Changing a nanobody against a Serratia GrlR family protein

The nanobody (VHH) described here covered a patch of β-strands and adjoining loops on its target, a GrlR family regulatory protein from Serratia. Valine, glycine and phenylalanine made much of this surface nonpolar, with charged side chains around its edge. All structures and effects on binding below came from computed models and their scores, and none was measured.

Target sequence: MQNGLYAVVFSGVSDFGGGVVSVTDNSVNGGDAICFYQGRIEQSLGQMKLRLAVKKYNPNGATIFGNINEFTLDLTGDDKGNGNYEFKGAITGHPQAVIVINAKRVSHLI

Starting nanobody: QVQLVESGGGLVQAGGSLRLSCAASGLTLSNYLNGWFRQAPGKEREFVAAILSEDLTTYADSVKGRFTISRDNSKNTQYLQMNSLKPEDTAVYYCAALPFGYTGSESEELYWGQGTQVTVSS

Here is the predicted structure of the unmutated complex.
């Protein structure tokens, strides 16, 4: 995944949201008004894989999966070109708890 | 006074197309995360599509490739172009405007339209 700052929009079955992440040498760190995210992108059989740890830091908010304090996402990434990426997957061990994430590179890192 | 007004719903045959509009007054749509939801009779309301910017959108898997969300900031209006419609797309469609950083708390204001009926016949 190209290094940079990314704006993200994400959606589940019944909700959606947005956030910001940085990507540095396949290390992903970011957050939104409710949660922060940490993970590492790995290449597996020619495909981007991302296991993303998500933790709620805002006790007054709810995630797109409801009132859950932390979870891990298993994501598969697709390079859409022009700094755009799509990740799809679900909460680890809960294949029905699906998410789609669209990311657009908006700046370089400093 | 904030209003979101949907239009463009109706009856259409399977395989047909409709374009839904959501005109806003009392707020500037581009200051919000915009989206569409739908609710079929006896079902929970479900996410359809959202737009942050012209090239940053997300879609429910059930509509991806068939539906396109867009926004015209000069008209303060968002749109949902619905192609290749199926009977399972039959629902009341709602537009929404979420403040950036919306957490779902009671002190935060989320704006909804009144809904527009879409009926897809076989």
């Amino acid at each position: 995944m190209q290094n940079g700052l990314y704006a993200v929009v994400f959606s589940g079955v019944s909700d959606f949201g947005g956030g910001v992440v940085s990507v540095t040498d396949n290390s992903v760190n970011g957050g939104d008004a409710i949660c922060f995210y940490q993970g590492r992108i790995e290449q597996s059989l020619g495909q981007m894989k991302l296991r993303l740890a998500v933790k709620k830091y805002n006790p007054n908010g709810a995630t797109i999966f409801g009132n859950i304090n932390e979870f891990t996402l298993d994501l598969t990434g697709d390079d859409k070109g022009n700094g755009n990426y799509e990740f799809k997957g679900a909460i680890t061990g809960h294949p029905q708890a699906v998410i789609v994430i669209n990311a657009k590179r908006v700046s370089h890192l400093i | 006074q904030v209003q979101l007004v949907e239009s463009g719903g109706g009856l259409v045959q399977a395989g047909g197309s409709l374009r839904l509009s959501c005109a806003a007054s009392g707020l500037t749509l581009s200051n919000y995360l915009n989206g569409w939801f739908r609710q079929a009779p006896g079902k929970e309301r479900e996410f359809v599509a959202a737009i942050l910017s012209e090239d940053l959108t997300t879609y429910a898997d059930s509509v991806k490739g068939r539906f396109t969300i867009s926004r015209d900031n000069s008209k303060n209006t968002q749109y949902l172009q619905m192609n290749s419609l199926k009977p399972e797309d039959t629902a009341v469609y709602y537009c929404a405007a979420l403040p950036f950083g919306y957490t779902g708390s009671e002190s935060e204001e989320l704006y909804w339209g009144q809904g527009t009926q879409v009926t897809v016949s076989s």

Residues are numbered sequentially along each chain, without an antibody numbering scheme. In the starting model, nanobody L33, F37, F47, A50 and L98 gathered around target F16. CDR2 lay across the strands bearing target V9 and N102, while CDR3 reached target I34 and A62. Nanobody D55, D61 and K64 formed salt bridges with target K104, K88 and E86, respectively. Every change was made in the nanobody, and each design was built on the best design so far and compared with it.

Design 1. L56Y+Y59F+Y102D ranked far worse. In CDR2, L56 had rested against target A7, V8, V9, N102, A103 and K104. Tyrosine kept part of that contact and hydrogen-bonded to the target backbone, but the pose shifted and nanobody D55 lost its salt bridge to target K104. The replacements at 59 in CDR2 and 102 in CDR3 gave up faint contacts. The loss could not be assigned to any one change.

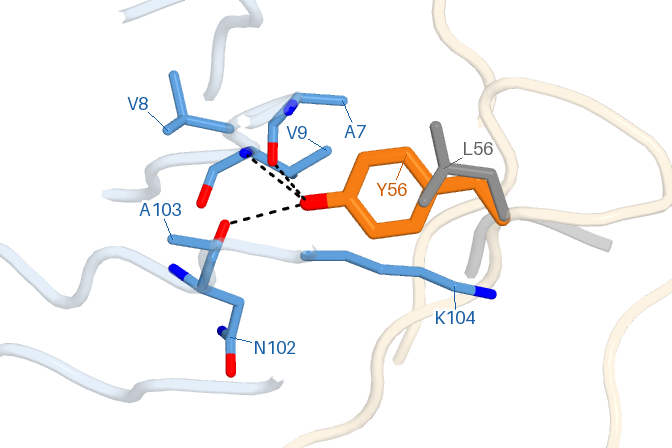
L56Y beside target A7, V9, N102 and K104, with the old nanobody laid onto the new pose, the old side chain gray, the new one orange and target residues blue. These views use one predicted model apiece and draw its polar contacts as dashes; only those that persist from model to model count as bonds in the text.

Design 2. L56G made predicted affinity much lower, and the complex could no longer be modelled with confidence. Glycine removed the side chain that had bridged the target strands around V9 and N102. It also makes a backbone more flexible, so both packing and the shape of CDR2 may have suffered.

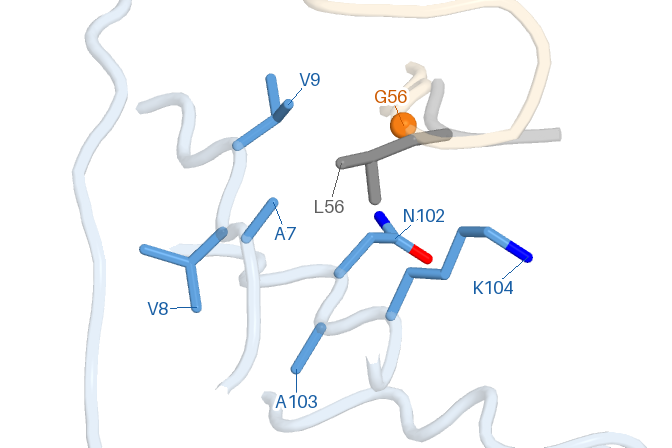
L56G near target A7, V8, V9 and N102 to K104.

Design 3. L52P was far inferior by the score and gave no reliable binding arrangement. This CDR2 leucine had only grazed target A7 and V8, so lost contact seemed an insufficient explanation. Proline restricts the backbone and lacks an amide hydrogen, and it may have distorted the loop.

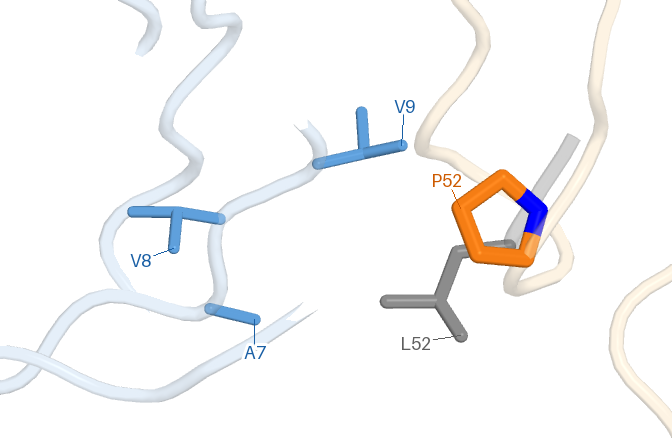
L52P near target A7, V8 and V9.

Design 4. D55K was predicted to weaken binding. The CDR2 aspartate had formed a salt bridge with target K104. Lysine still lay against that residue, but an attractive charge pair had become two neighboring positive charges, the likely cause of the decline.

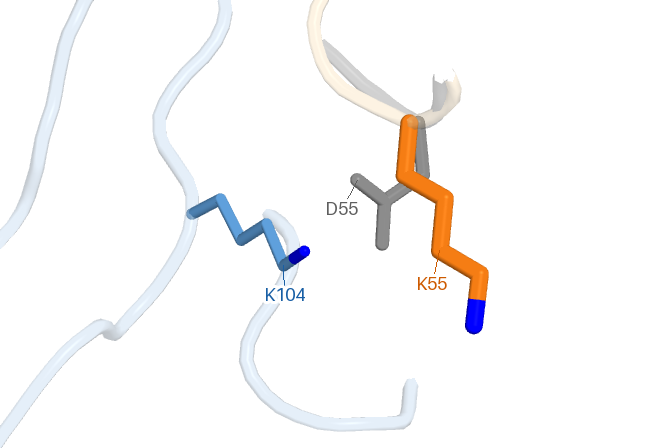
D55K beside target K104.

Design 5. G101M ranked about the same. The CDR3 glycine had brushed target A33, and methionine found no lasting partner. Elsewhere, nanobody T58 switched its hydrogen bond from target S11 to N102, among other small exchanges. The added hydrophobic bulk apparently had nothing to bury itself against, and the starting design stayed in place.

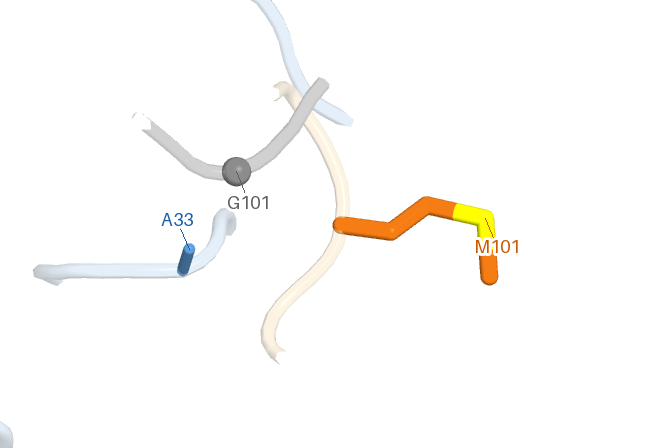
G101M near target A33.

Design 6. With G101S, predicted affinity was essentially unchanged. Serine made the same glancing contact with target A33 as glycine, and its hydroxyl gained no hydrogen bond to the target. Together with the methionine result, this suggested a tolerant position with little to offer.

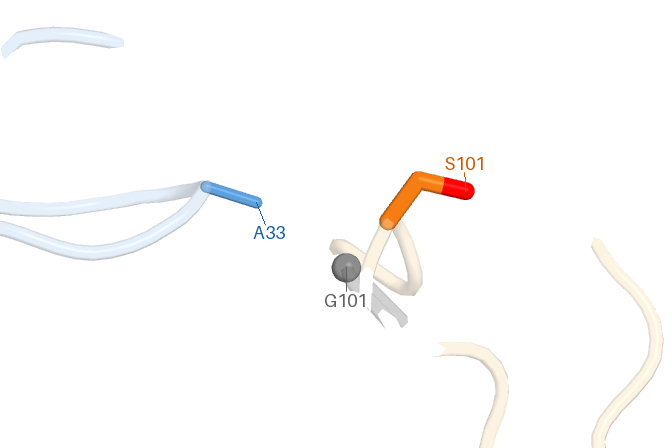
G101S near target A33.

Design 7. L33F left the score about level. In CDR1, leucine had touched target F16 and G17, whereas phenylalanine touched F16 and G18. Nanobody L56 also lost contact with target K104. The ring seemed to trade one nonpolar contact for another, and it was not kept.

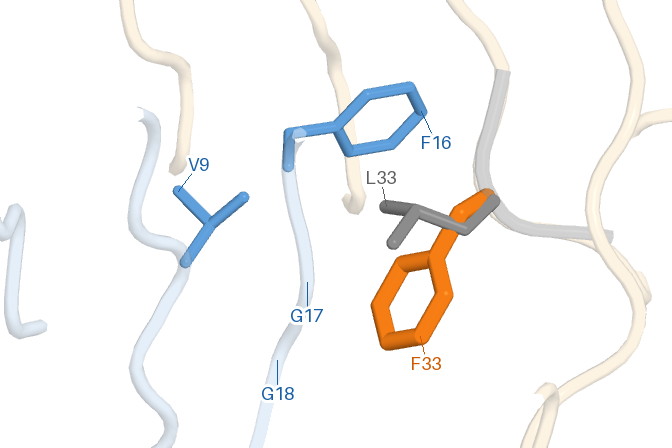
L33F among target V9, F16, G17 and G18.

Design 8. G35V+L56V+Y59L was predicted to weaken binding greatly, and its placement on the target was uncertain. G35 in CDR1 had sat just within reach of target F16, and Y59 had skimmed target S11 and V100. Valine at 35 might have crowded the space near F16, and valine at 56 shortened a broadly engaged side chain, but these effects could not be separated.

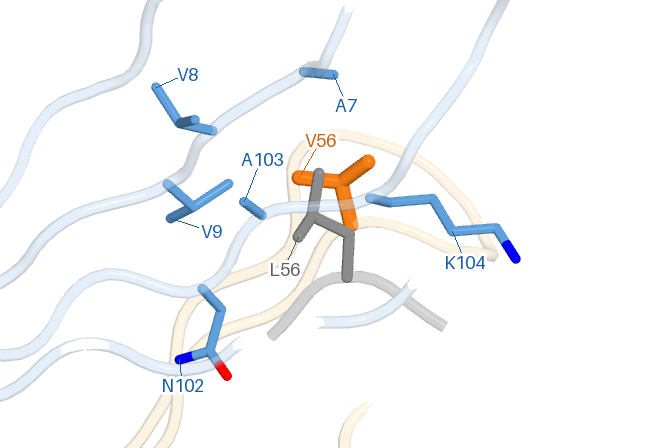
L56V near target A7, V8, V9 and N102 to K104.

Design 9. L56T was on a par with the best design so far and did not replace it. Threonine retained only target V9 from the leucine's wide footprint, while F100 in CDR3 settled against target G18, G19 and V20, perhaps compensating. A small branched side chain was therefore tolerated where glycine was not, which cautioned against blaming the similarly shaped valine alone for design 8.

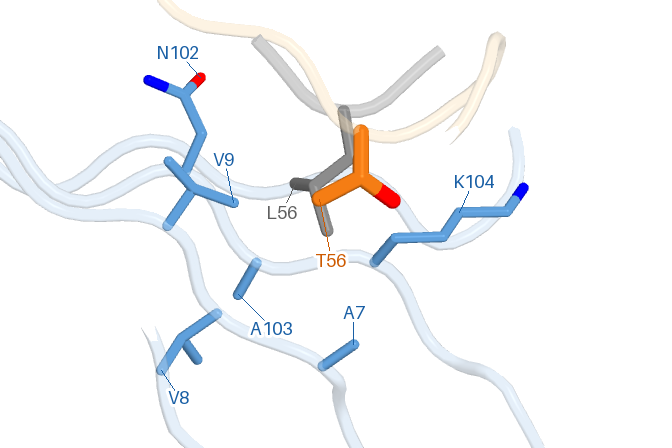
L56T beside target V9, with A7, V8 and N102 to K104 also drawn.

Design 10. D55F+L56I+T58G, all in CDR2, ranked much worse. Phenylalanine gave up the salt bridge to target K104, and isoleucine kept A7, V9 and K104 from the leucine's contacts. Glycine lost the threonine's packing against target V9 and S11, along with its hydrogen bond to S11. New contacts from nanobody L52 and L110 did not make up for what was probably a combined loss.

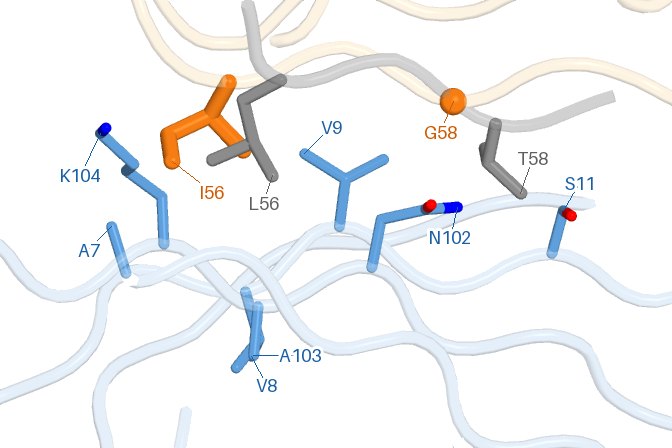
L56I and T58G near target A7, V9, S11, N102 and K104.

Design 11. A50M lowered predicted affinity sharply, leaving no trustworthy model of the complex. The CDR2 alanine had sat directly against target F16, within the cluster of nanobody side chains surrounding that ring. Methionine is also nonpolar, but was probably too long for the space.

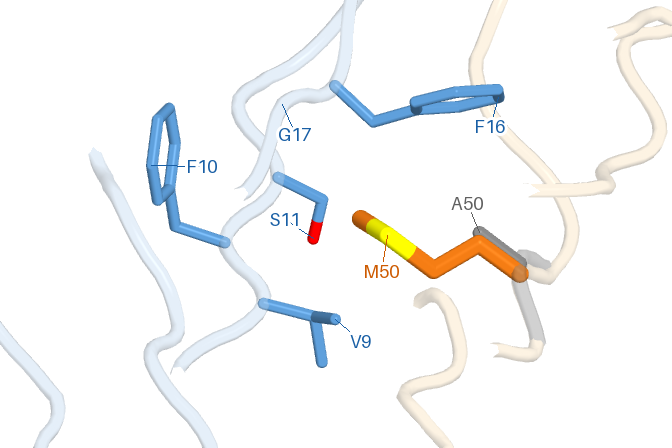
A50M near target V9, F10, S11, F16 and G17.

Design 12. A50V+S53F+T58I ranked better and became the best design so far. Valine kept the contact with target F16, and F53 reached target A7 and K104, where serine had made no consistent contact. Isoleucine at 58 gave up the hydrogen bond to target S11 but spread across V9, F10, S11, V100 and N102. Nanobody F100 also met target G18 to V20. Greater nonpolar coverage plausibly helped, although no single CDR2 change could be credited.

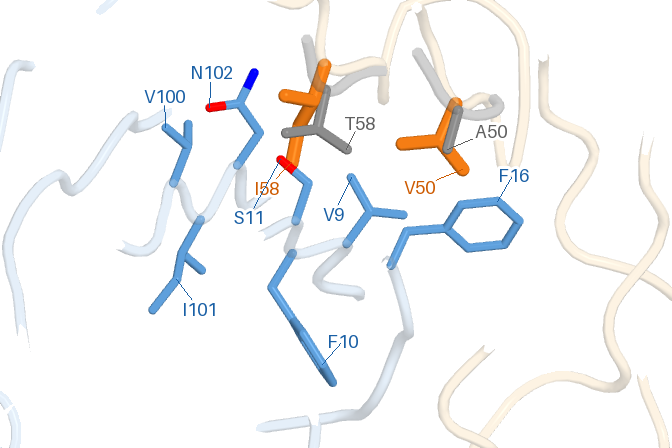
T58I and A50V among target V9, F10, S11, F16, V100 and N102.

Design 13. Y102L made no real difference to predicted affinity and was not carried forward. The CDR3 tyrosine had leaned on target A33, whereas leucine made only light contact with A33 and F16 to G18. The ring and its hydroxyl thus seemed dispensable.

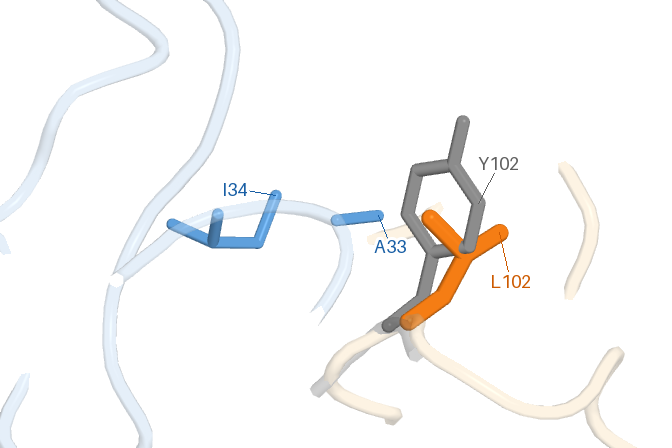
Y102L near target A33 and I34.

Design 14. F100G was greatly inferior by the score. The CDR3 ring had covered target G18, G19 and V20, a stretch whose glycines leave the backbone open to a flat side chain. That contact vanished. Nanobody T103 also lost target I64, and nanobody G104 lost its backbone hydrogen bonds to target D15 and F16, suggesting that the ring had helped hold the rest of CDR3 in place.

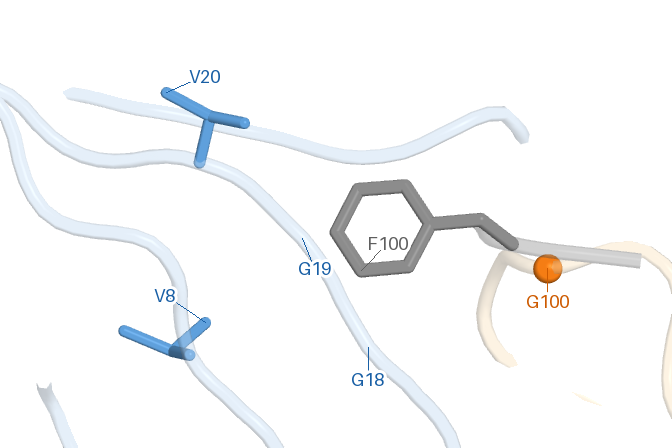
F100G near target V8, G18, G19 and V20.

Design 15. L56R ranked far worse, with no dependable pose. It put a long, positively charged side chain where leucine had covered largely nonpolar strand surface beside target K104. Crowding and charge repulsion were both plausible, but the uncertain model could not distinguish them.

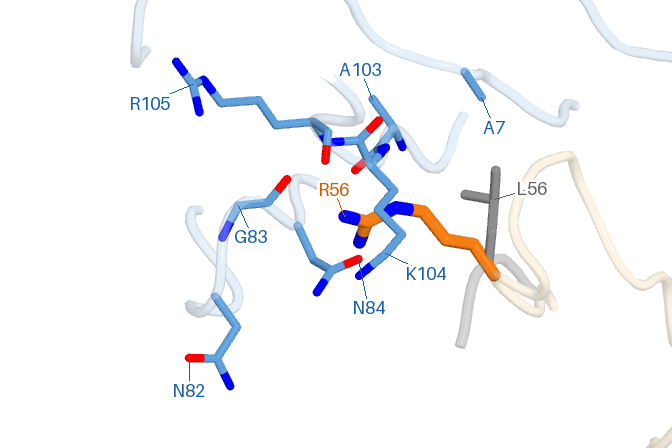
L56R near target A7, N84, K104 and R105, with the variant laid onto the earlier design's pose.

Design 16. F100Y was predicted to bind about as well as the best design so far, and phenylalanine was retained. Tyrosine preserved the contact with target G18 to V20 and added hydrogen bonds to the backbone of V8 and G19. Framework R45 also gained one to the backbone of target S14. Such bonds replace bonds to water, which may explain why they brought no net benefit.

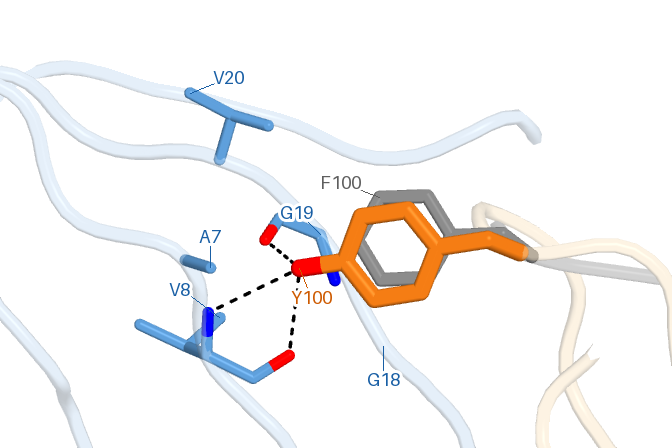
F100Y beside target V8, G18, G19 and V20.

Design 17. T103H raised predicted affinity and was carried forward. In CDR3, threonine had touched target T63 and I64 and hydrogen-bonded to the backbone of A62. Histidine kept T63 and I64, extended to target F10, D32 and I34, and hydrogen-bonded instead to D32 and the backbone of I64. Its polar ring seemed well suited to a site mixing hydrophobic side chains with hydrogen-bond partners. The gain came even though nanobody F53 lost contact with target A7.

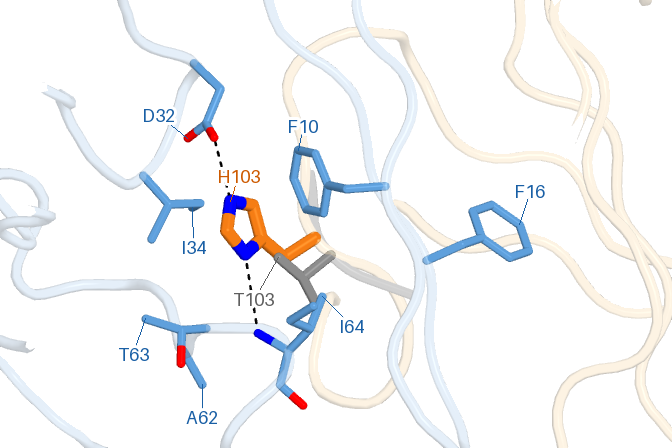
T103H among target F10, D32, I34, A62, T63 and I64.

Design 18. L98I ranked worse. Both versions of this CDR3 residue touched target F16, so the contacts did not explain the drop. Isoleucine branches closer to the backbone and may have fitted the cluster less comfortably.

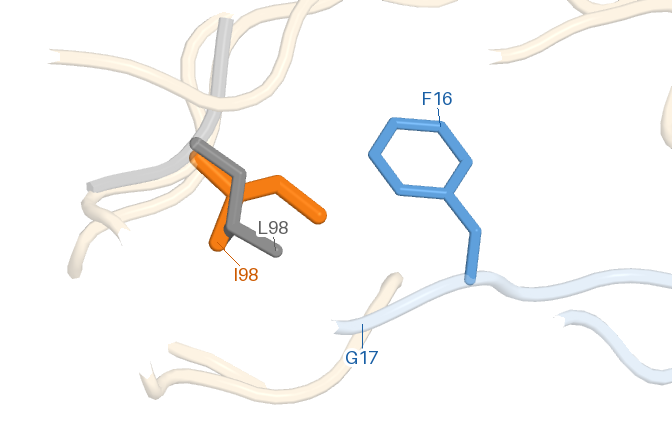
L98I beside target F16 and G17.

Design 19. V50A was predicted to strengthen binding and was kept. Restoring the original alanine preserved contact with target F16. Nanobody L33 gained target V9 and L110 gained F16, while F47 lost target S14 and F100 lost V20. The smaller side chain may have let the cluster settle more closely. The result suggested that design 12 had improved through S53F, T58I or both, despite its valine.

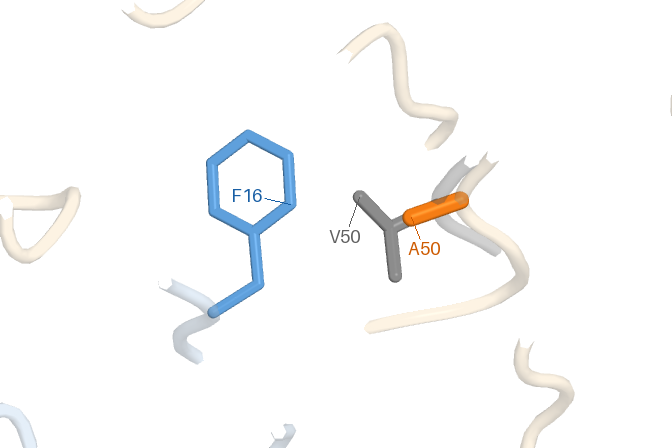
V50A beside target F16.

Design 19 was the best overall. It differed from the start by S53F+T58I+T103H, ranked far better, and had a confidently predicted interface.

Final nanobody: QVQLVESGGGLVQAGGSLRLSCAASGLTLSNYLNGWFRQAPGKEREFVAAILFEDLTIYADSVKGRFTISRDNSKNTQYLQMNSLKPEDTAVYYCAALPFGYHGSESEELYWGQGTQVTVSS

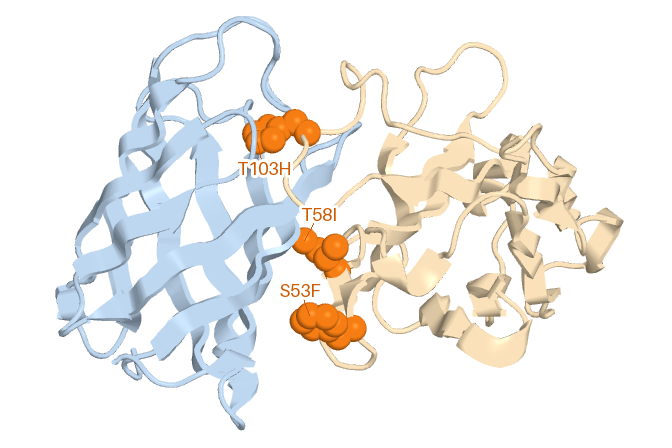
The whole final complex, with the target pale blue, the nanobody pale orange and the side chains that differ from the start shown as orange spheres.

Against this target, the predictions favored a close nonpolar fit around target F16, supplied by nanobody L33, F37, F47, A50, L98 and L110. Shape mattered here: alanine did better than valine or methionine at 50, and leucine better than isoleucine at 98.

Along the strands bearing target V9 and N102, they favored a modest, uncharged side chain at nanobody position 56, either leucine or threonine, with aspartate at 55 to pair with target K104. I58 and F53 arrived together and were never separated, although only I58 remained among the final model's main contacts.

In CDR3, the models favored an aromatic ring at 100 over target G18 and G19, and histidine at 103, which combined packing with hydrogen bonds near target D32 and I64. Nanobody positions 101 and 102 tolerated the single changes tried but gained nothing. The predictions argued against glycine at 56 or 100, proline at 52, positive charge at 55 or 56, and extra bulk at 50.